How does a small protein hold on to a surface that mixes exposed backbone, greasy side chains and scattered charges? The thiol reductase thioredoxin of a Deltaproteobacteria bacterium poses this problem: its polar groups need partners to replace the water they lose, while its nonpolar groups need a close-fitting cover.

The target sequence is: MGIFDWFKAADGVRPAAIRTLPQWQEQVKKAENPVILEVWSDNCPPCRRMVPVLDKVASRYAGRVTVVTVGTDADLALLRMLQVRSTPTVVIYDRGEELGRMVGFRPEGWFHQMIEAEFPSATA

The starting binder, 66 residues long, is: QDYVLPANDSDDSAETARRALEAGQESFRKSRSLAELLARELRENYGIEVVMEPLPDGGVVLRPAQ

Modelled complex:
């Protein structure tokens, strides 16, 4: 154990915005850790409510679960591949495989419960 | 281009949840436990009963019961 292990709580880690299909391939499809991907749009009050929730989840699980976002500024190829029909939509991946997707606002506690259930090594 | 993601313009979570269910927007190809978690949340928080409709390639999509 090195002297830097107490810095594992990675303050300031934020969800990464991705815009292109190659970025999705590198950051989601090829990821070794689970990925929480949120698709969001403008004029979406529940999307705005998700911002602080995903900030906390990204910071809390930094290095163990990755949070990414895809907005309306994303390339058409990426948006079409995701096949999302409403926002916000949360898509859960494990090592590049989609486990499931759900629509609507989710509170911070839901993400903690989901991560503990699906990815228990990330909570250790 | 004219591609625009549909925005959820309502804060009514029950209405959003029911609309997503009717459109089959919540699918679970690799995790039955995620599907069960969401189904429980919909029932407990919104009184919405759901069924799990099998997909041709495996997995389930959540639909409203009825």
């Amino acid at each position: 154990m090195g002297i830097f292990d107490w810095f594992k709580a990675a303050d300031g880690v934020r969800p990464a915005a991705i815009r292109t299909l190659p970025q999705w391939q590198e950051q989601v499809k090829k990821a070794e850790n689970p990925v929480i991907l949120e698709v969001w749009s403008d004029n979406c009050p529940p999307c705005r409510r998700m911002v602080p929730v995903l900030d906390k989840v990204a910071s809390r699980y930094a290095g163990r679960v990755t949070v990414v976002t895809v907005g309306t500024d994303a390339d058409l190829a990426l948006l079409r591949m995701l096949q999302v029909r409403s926002t916000p939509t949360v898509v859960i991946y494990d090592r590049g495989e989609e486990l499931g997707r759900m629509v609507g606002f989710r509170p911070e506690g839901w993400f903690h419960q989901m991560i503990e259930a699906e990815f228990p090594s990330a909570t250790a | 281009q004219d591609y625009v993601l549909p925005a959820n313009d309502s804060d009514d979570s029950a209405e959003t949840a029911r609309r997503a269910l009717e459109a089959g927007q919540e699918s679970f190809r690799k995790s039955r436990s995620l599907a069960e978690l969401l189904a429980r949340e919909l029932r407990e928080n919104y009184g919405i009963e759901v069924v799990m409709e099998p997909l041709p390639d495996g997995g389930v999509v959540l639909r409203p019961a009825q």

All structures and binding outcomes here are predictions from modeled interfaces, not measurements. Each step alters the current lead, initially the starting binder, and is compared with it. Substitutions always belong to the binder.

Hypothetically, would serine in place of Glu26, with arginine in place of Glu41, give a worse binder or a better one? Far worse, the model predicts, and it finds no reliable arrangement for the pair. Glu26, on the binder's strand, lies against target Met102 and Val103 and hydrogen-bonds to the latter's backbone; serine may be too short for this. Glu41, on the second helix, only grazes target Trp110. Either substitution could be responsible.

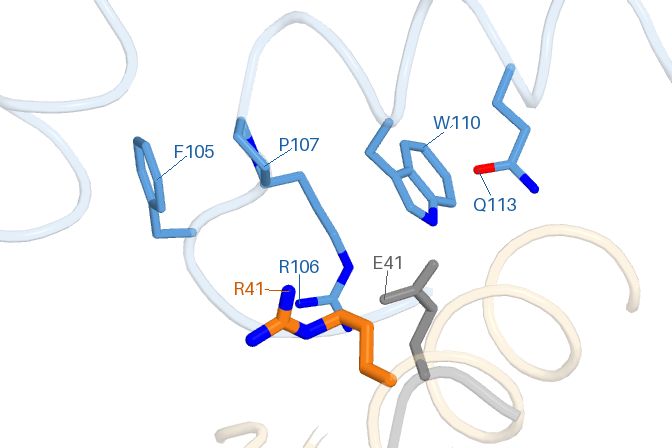
Arginine in place of Glu41, overlaid on the earlier pose near target Arg106 and Trp110, with the old side chain gray, the new one orange and target residues blue. Here and below, any dashes link polar atoms that lie close in one sampled model; some don't hold up in repeat predictions, and the text doesn't count them.

What do you predict for complex formation with alanine in place of both Gly24 and Gln25? It is predicted to be strongly disfavored, again without a trustworthy pose. In this loop, Gly24 makes a backbone hydrogen bond to target Arg85, while Gln25 rests on Arg85 and hydrogen-bonds to target Ser86. Alanine lacks both glycine's flexibility and glutamine's reach, and either loss might matter.

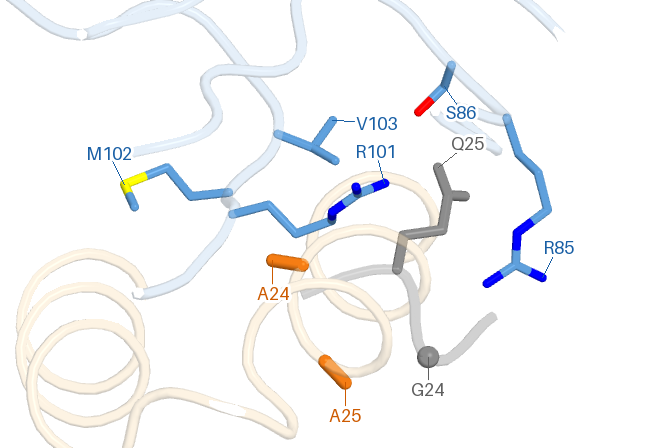
Alanines in place of Gly24 and Gln25, overlaid on the earlier pose beside target Arg85 and Ser86.

Would valine in place of Pro6 strengthen the modeled grip? Yes, binding is predicted to strengthen. Proline, in the opening loop, sits against target Arg85 and Ser86 and makes a backbone hydrogen bond to Thr87. Valine pairs its backbone with both Arg85 and Thr87, plausibly because it has the amide hydrogen that proline lacks. Binder Tyr3 and Leu5 also gain contacts, though Gln25 loses a hydrogen bond. This becomes the current lead.

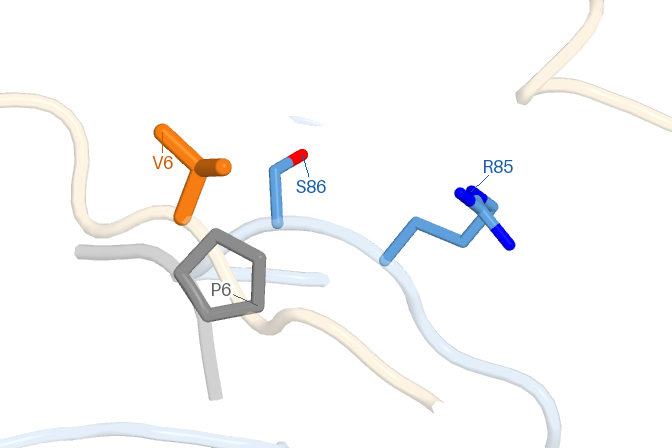
Valine in place of Pro6, beside target Arg85 and Ser86.

Would tyrosine in place of Val6, with tryptophan in place of Ser31, be better or worse? Predicted binding is far worse, and no dependable pose emerges. Tryptophan removes the loop hydroxyl that hydrogen-bonds to target Glu118, and tyrosine may crowd the backbone pairing at position 6. Their effects cannot be separated.

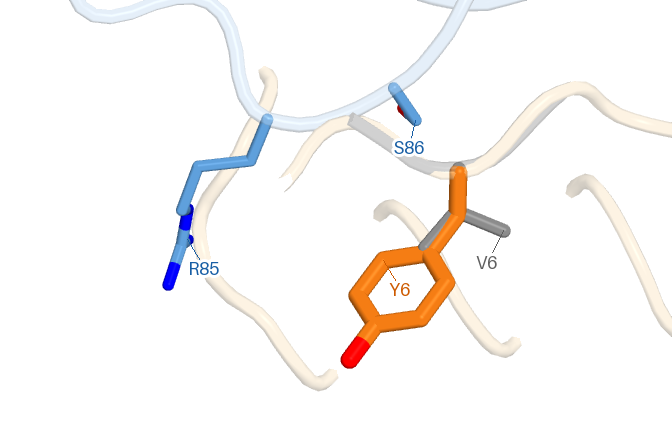
Tyrosine in place of Val6, near target Arg85 and Ser86.

How should complex formation respond to glutamate in place of Val6? It is predicted to be disfavored. The backbone bonds to target Arg85 and Thr87 survive, so the contacts do not explain the decline. Perhaps valine's branched shape favors an extended backbone, or glutamate pays a price for shedding water.

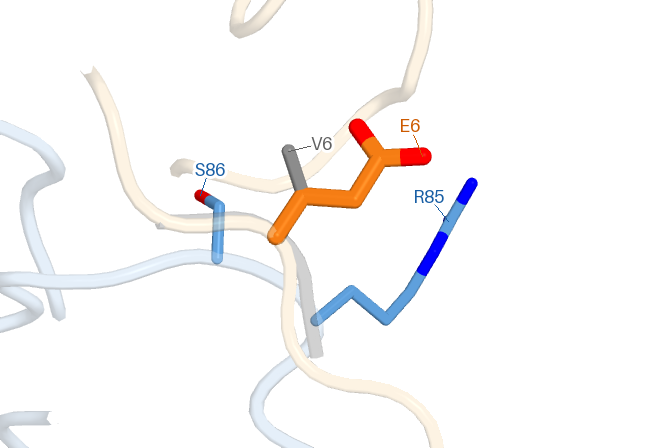
Glutamate in place of Val6, next to target Arg85 and Ser86.

Would aspartate in place of Val6, with leucine in place of Lys30, tighten the computed hold? No, it is predicted to weaken greatly, leaving the pose uncertain. Lys30, just past the binder's strand, lies against target Glu98 and Leu99, and leucine removes its positive charge from an acidic neighborhood. Aspartate may also share glutamate's drawback at position 6.

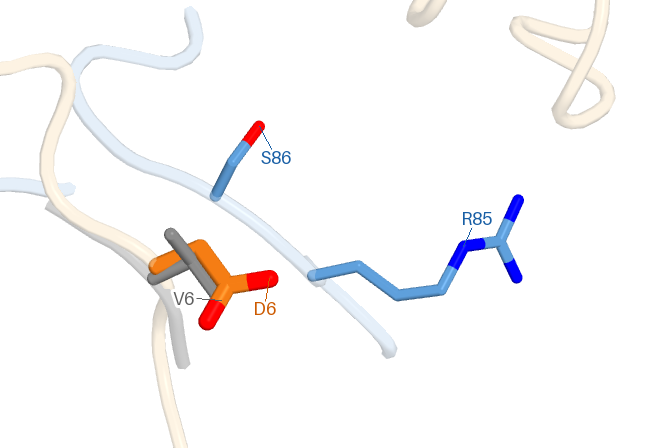
Aspartate in place of Val6, near target Arg85 and Ser86.

Hypothetically, is the binder better or worse with asparagine in place of Gln25? Worse, by prediction. Glutamine touches target Arg85 and Val103 and hydrogen-bonds to Ser86, whereas asparagine keeps only the Arg85 contact. The same amide, on a chain one carbon shorter, apparently cannot span the gap.

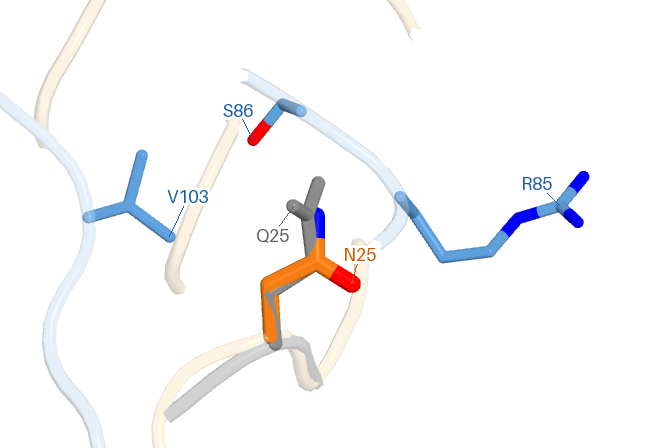
Asparagine in place of Gln25, with target Arg85, Ser86 and Val103.

What happens to complex formation with threonine in place of Ser27 and phenylalanine in place of Glu41? It is predicted to be favored. Threonine, which suits strands, retains the backbone pairing with target Arg101. In the current lead, Glu41 forms a salt bridge with target Arg106 and a hydrogen bond with Trp110; phenylalanine instead nestles against Arg106, Pro107 and Trp110. A flat ring suits such neighbors, though threonine may share the credit. Both substitutions carry forward.

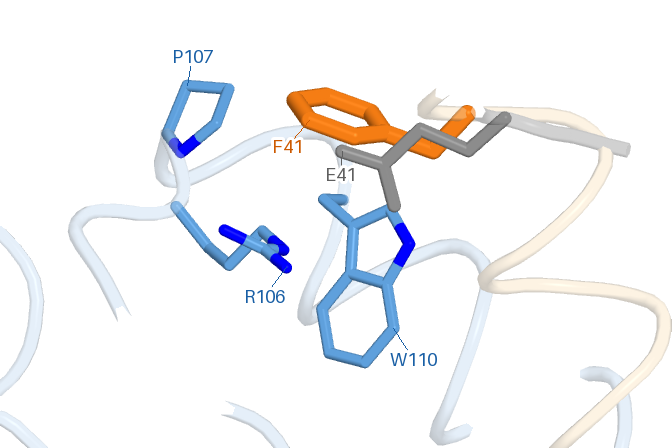
Phenylalanine in place of Glu41, with target Arg106, Pro107 and Trp110.

Would arginine in place of Ser33, with isoleucine in place of Phe41, strengthen the modeled grip? No, it is predicted to weaken. On the second helix, arginine trades serine's hydrogen bond to target Glu118 for contact with Ala117 and Glu118 and a bond to the Ala117 backbone. Isoleucine reaches only Trp110, so the loss of Arg106 and Pro107 is a plausible cause.

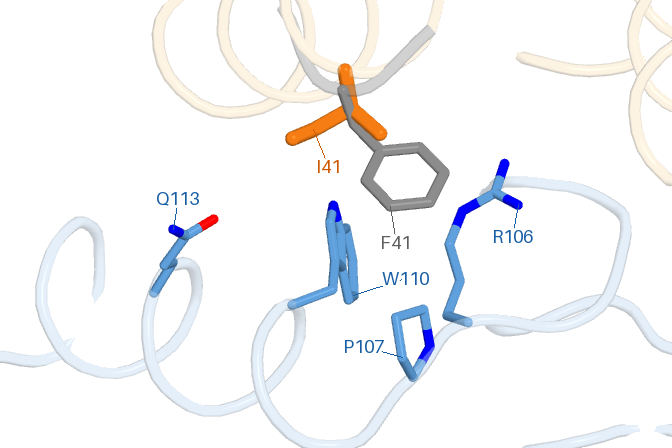
Isoleucine in place of Phe41, near target Arg106, Pro107 and Trp110.

Would aspartate in place of Asn8, with leucine in place of Phe41, help or hurt? The prediction is far worse binding. In the opening loop, aspartate keeps the backbone pairing with target Thr87 and touches Pro46, but loses asparagine's additional hydrogen bond to Thr87. Leucine, like isoleucine, meets only Trp110. Both results hint that position 41 benefits from a ring, although neither isolates it.

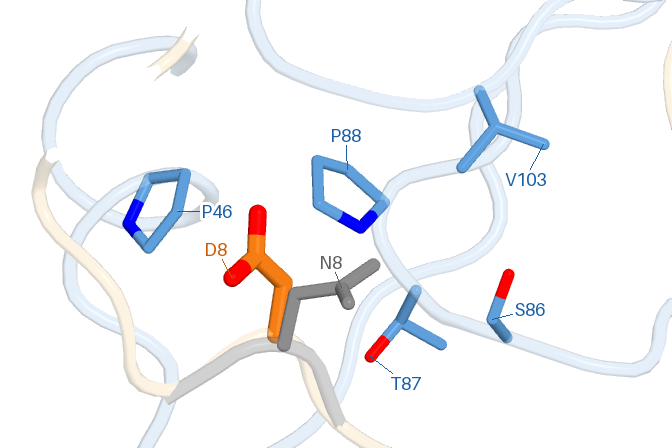
Aspartate in place of Asn8, near target Pro46 and Thr87.

What do you expect for the complex with arginine in place of Ser33 and asparagine in place of Leu38? Its formation is predicted to be favored. Arginine again engages target Ala117 and now also forms a salt bridge with Glu118. On the same helix, Leu38 hardly reaches target Met102 and Arg106, whereas asparagine contacts the first and hydrogen-bonds to the second. Binder Asp12 gains a salt bridge to target Arg49, while Tyr3 loses contacts. Better polar pairing may explain the gain, and both substitutions join the current lead.

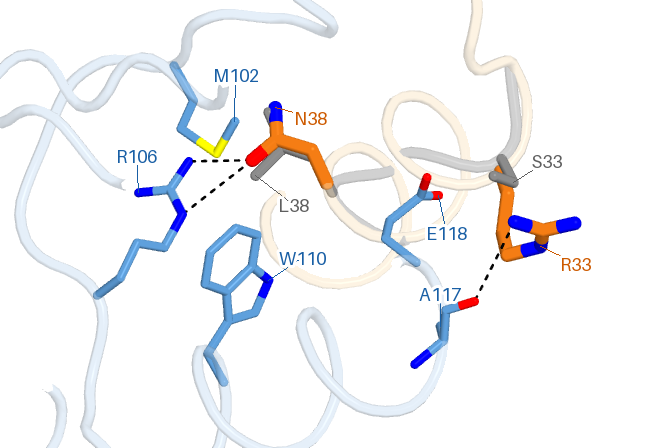
Asparagine in place of Leu38 and arginine in place of Ser33, with target Met102, Arg106, Ala117 and Glu118.

Would glutamine in place of Glu26, with alanine in place of Leu42, firm up the computed hold? No, predicted binding stays roughly where it was, and the current lead stands. Glutamine preserves the contacts with target Met102 and Val103 and adds a hydrogen bond to Arg106, suggesting that charge is dispensable here. Alanine gives up only a glancing touch on Arg106, while binder Phe28 loses contact with Met102.

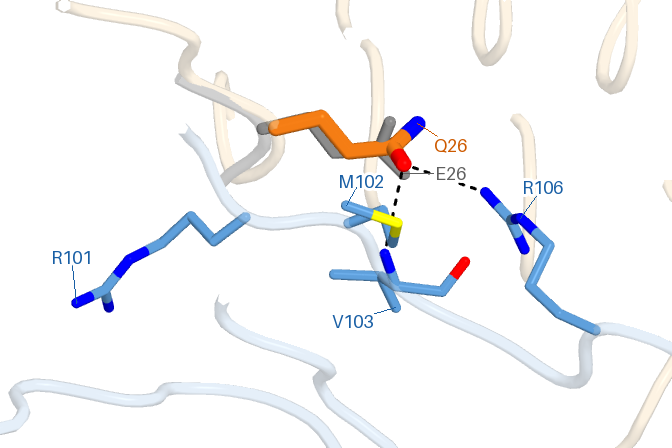
Glutamine in place of Glu26, with target Met102, Val103 and Arg106.

Hypothetically, would valine in place of Asp9, with tyrosine in place of Gln25, improve the binder or set it back? Neither, the model predicts, so they are not kept. In the opening loop, valine exchanges a faint contact with target Asn43 for packing against Cys44. Tyrosine covers target Arg85 and Ser86 without glutamine's hydrogen bonds, while binder Asn8 gains backbone bonds to both. Gains and losses may cancel.

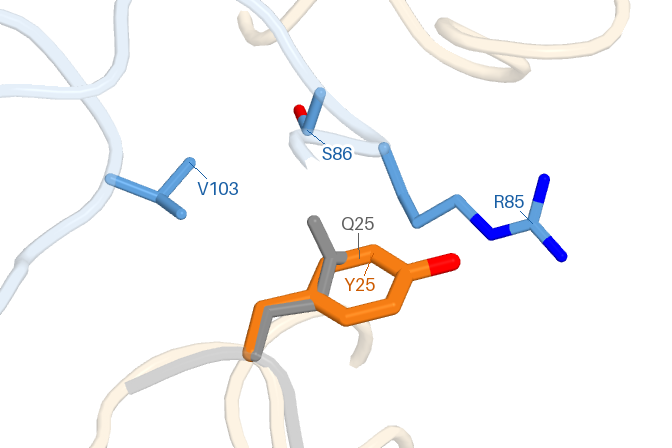
Tyrosine in place of Gln25, with target Arg85, Ser86 and Val103.

How would complex formation fare with glycine in place of Asp2 and glutamine in place of Leu5? It is predicted to be essentially unaffected, and the current lead stays. Glycine forfeits a salt bridge with target Arg80, and position 5 only brushes the target either way. The bridge may be worth little near a chain end, or a new one between binder Glu26 and target Arg106 may compensate.

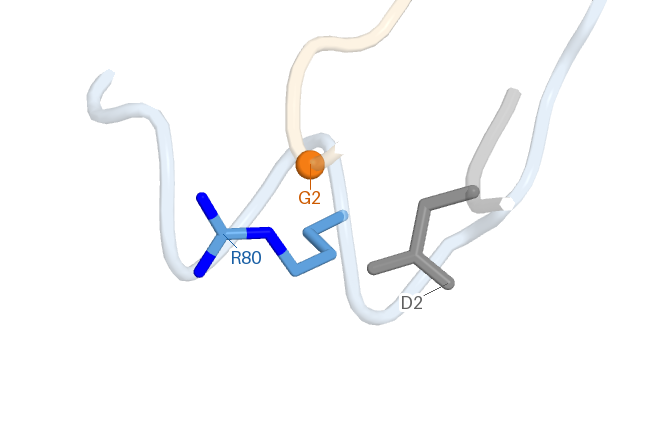
Glycine in place of Asp2 near target Arg80, with the old binder overlaid on the new pose.

Would asparagine in place of Asp2, with methionine in place of Gln25, strengthen the modeled grip? No, predicted binding hardly moves, and neither is retained. The bridge to target Arg80 disappears again. Methionine makes no hydrogen bond but spans target Arg85, Ser86 and Val103, suggesting that reach matters more than polarity at position 25.

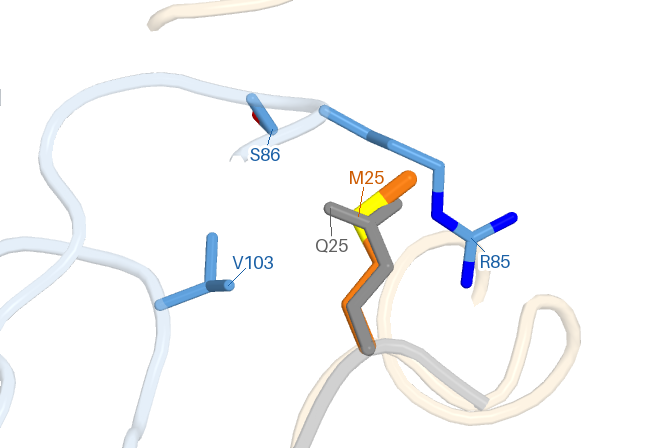
Methionine in place of Gln25, with target Arg85, Ser86 and Val103.

Would phenylalanine in place of both Leu34 and Asn38 be better or worse? Far worse, by prediction. Leu34 fits among target Ile92, Leu99, Gly100, Met102, Trp110 and Met114; its replacement keeps most of these but loses Met102. Phe38 adds contact with Trp110 but forfeits the hydrogen bond to Arg106. Binder Tyr3 regains contacts, while Asp12, Phe28 and Arg33 each lose one. Two rings a helical turn apart may overfill the space.

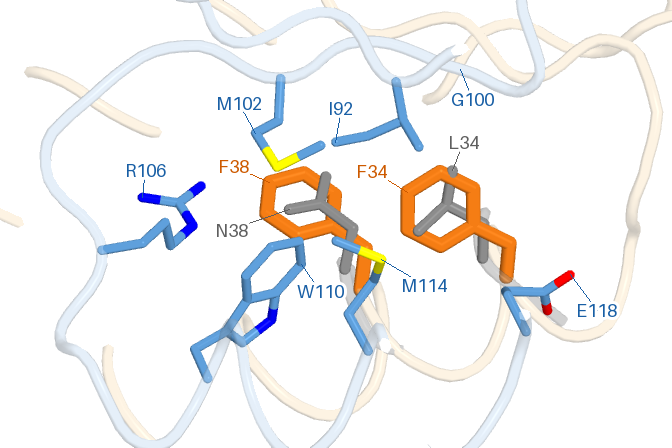
Phenylalanines in place of Leu34 and Asn38, with target Ile92, Met102, Arg106, Trp110 and Met114.

The best design overall carries Val6, Thr27, Arg33, Asn38 and Phe41. It is predicted to bind far better than the starting binder, with a confidently modeled interface.

Its sequence is: QDYVLVANDSDDSAETARRALEAGQETFRKSRRLAELNARFLRENYGIEVVMEPLPDGGVVLRPAQ

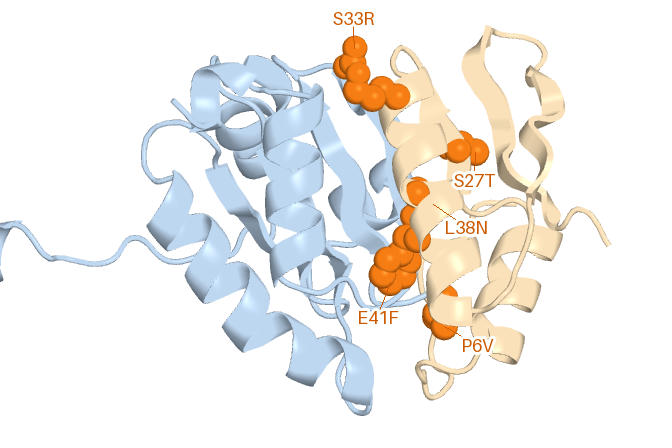
The final complex, with the target pale blue, the binder pale orange and side chains that differ from the start as orange spheres.

What does this target want? The predictions favor a binder strand whose residues 27 and 29 pair with the backbone of target Arg101 and Leu99, with long side chains at binder positions 25 and 26. Alongside it, binder Phe28, Leu34 and Leu37 cover the nonpolar patch around target Met102, Trp110 and Met114. The favored helix also offers an aromatic ring at 41, a small hydrogen-bonding side chain at 38 for target Arg106, and a positive charge at 33 for target Glu118, though each arrived with another substitution. Valine is preferred at 6, even though it makes no steady contact in the final model.

The predictions discourage acidic residues at 6 and shortening at 25. Less certainly, because the substitutions came in pairs, they argue against serine at 26, aliphatic replacements for Phe41, and bulky rings at both 34 and 38.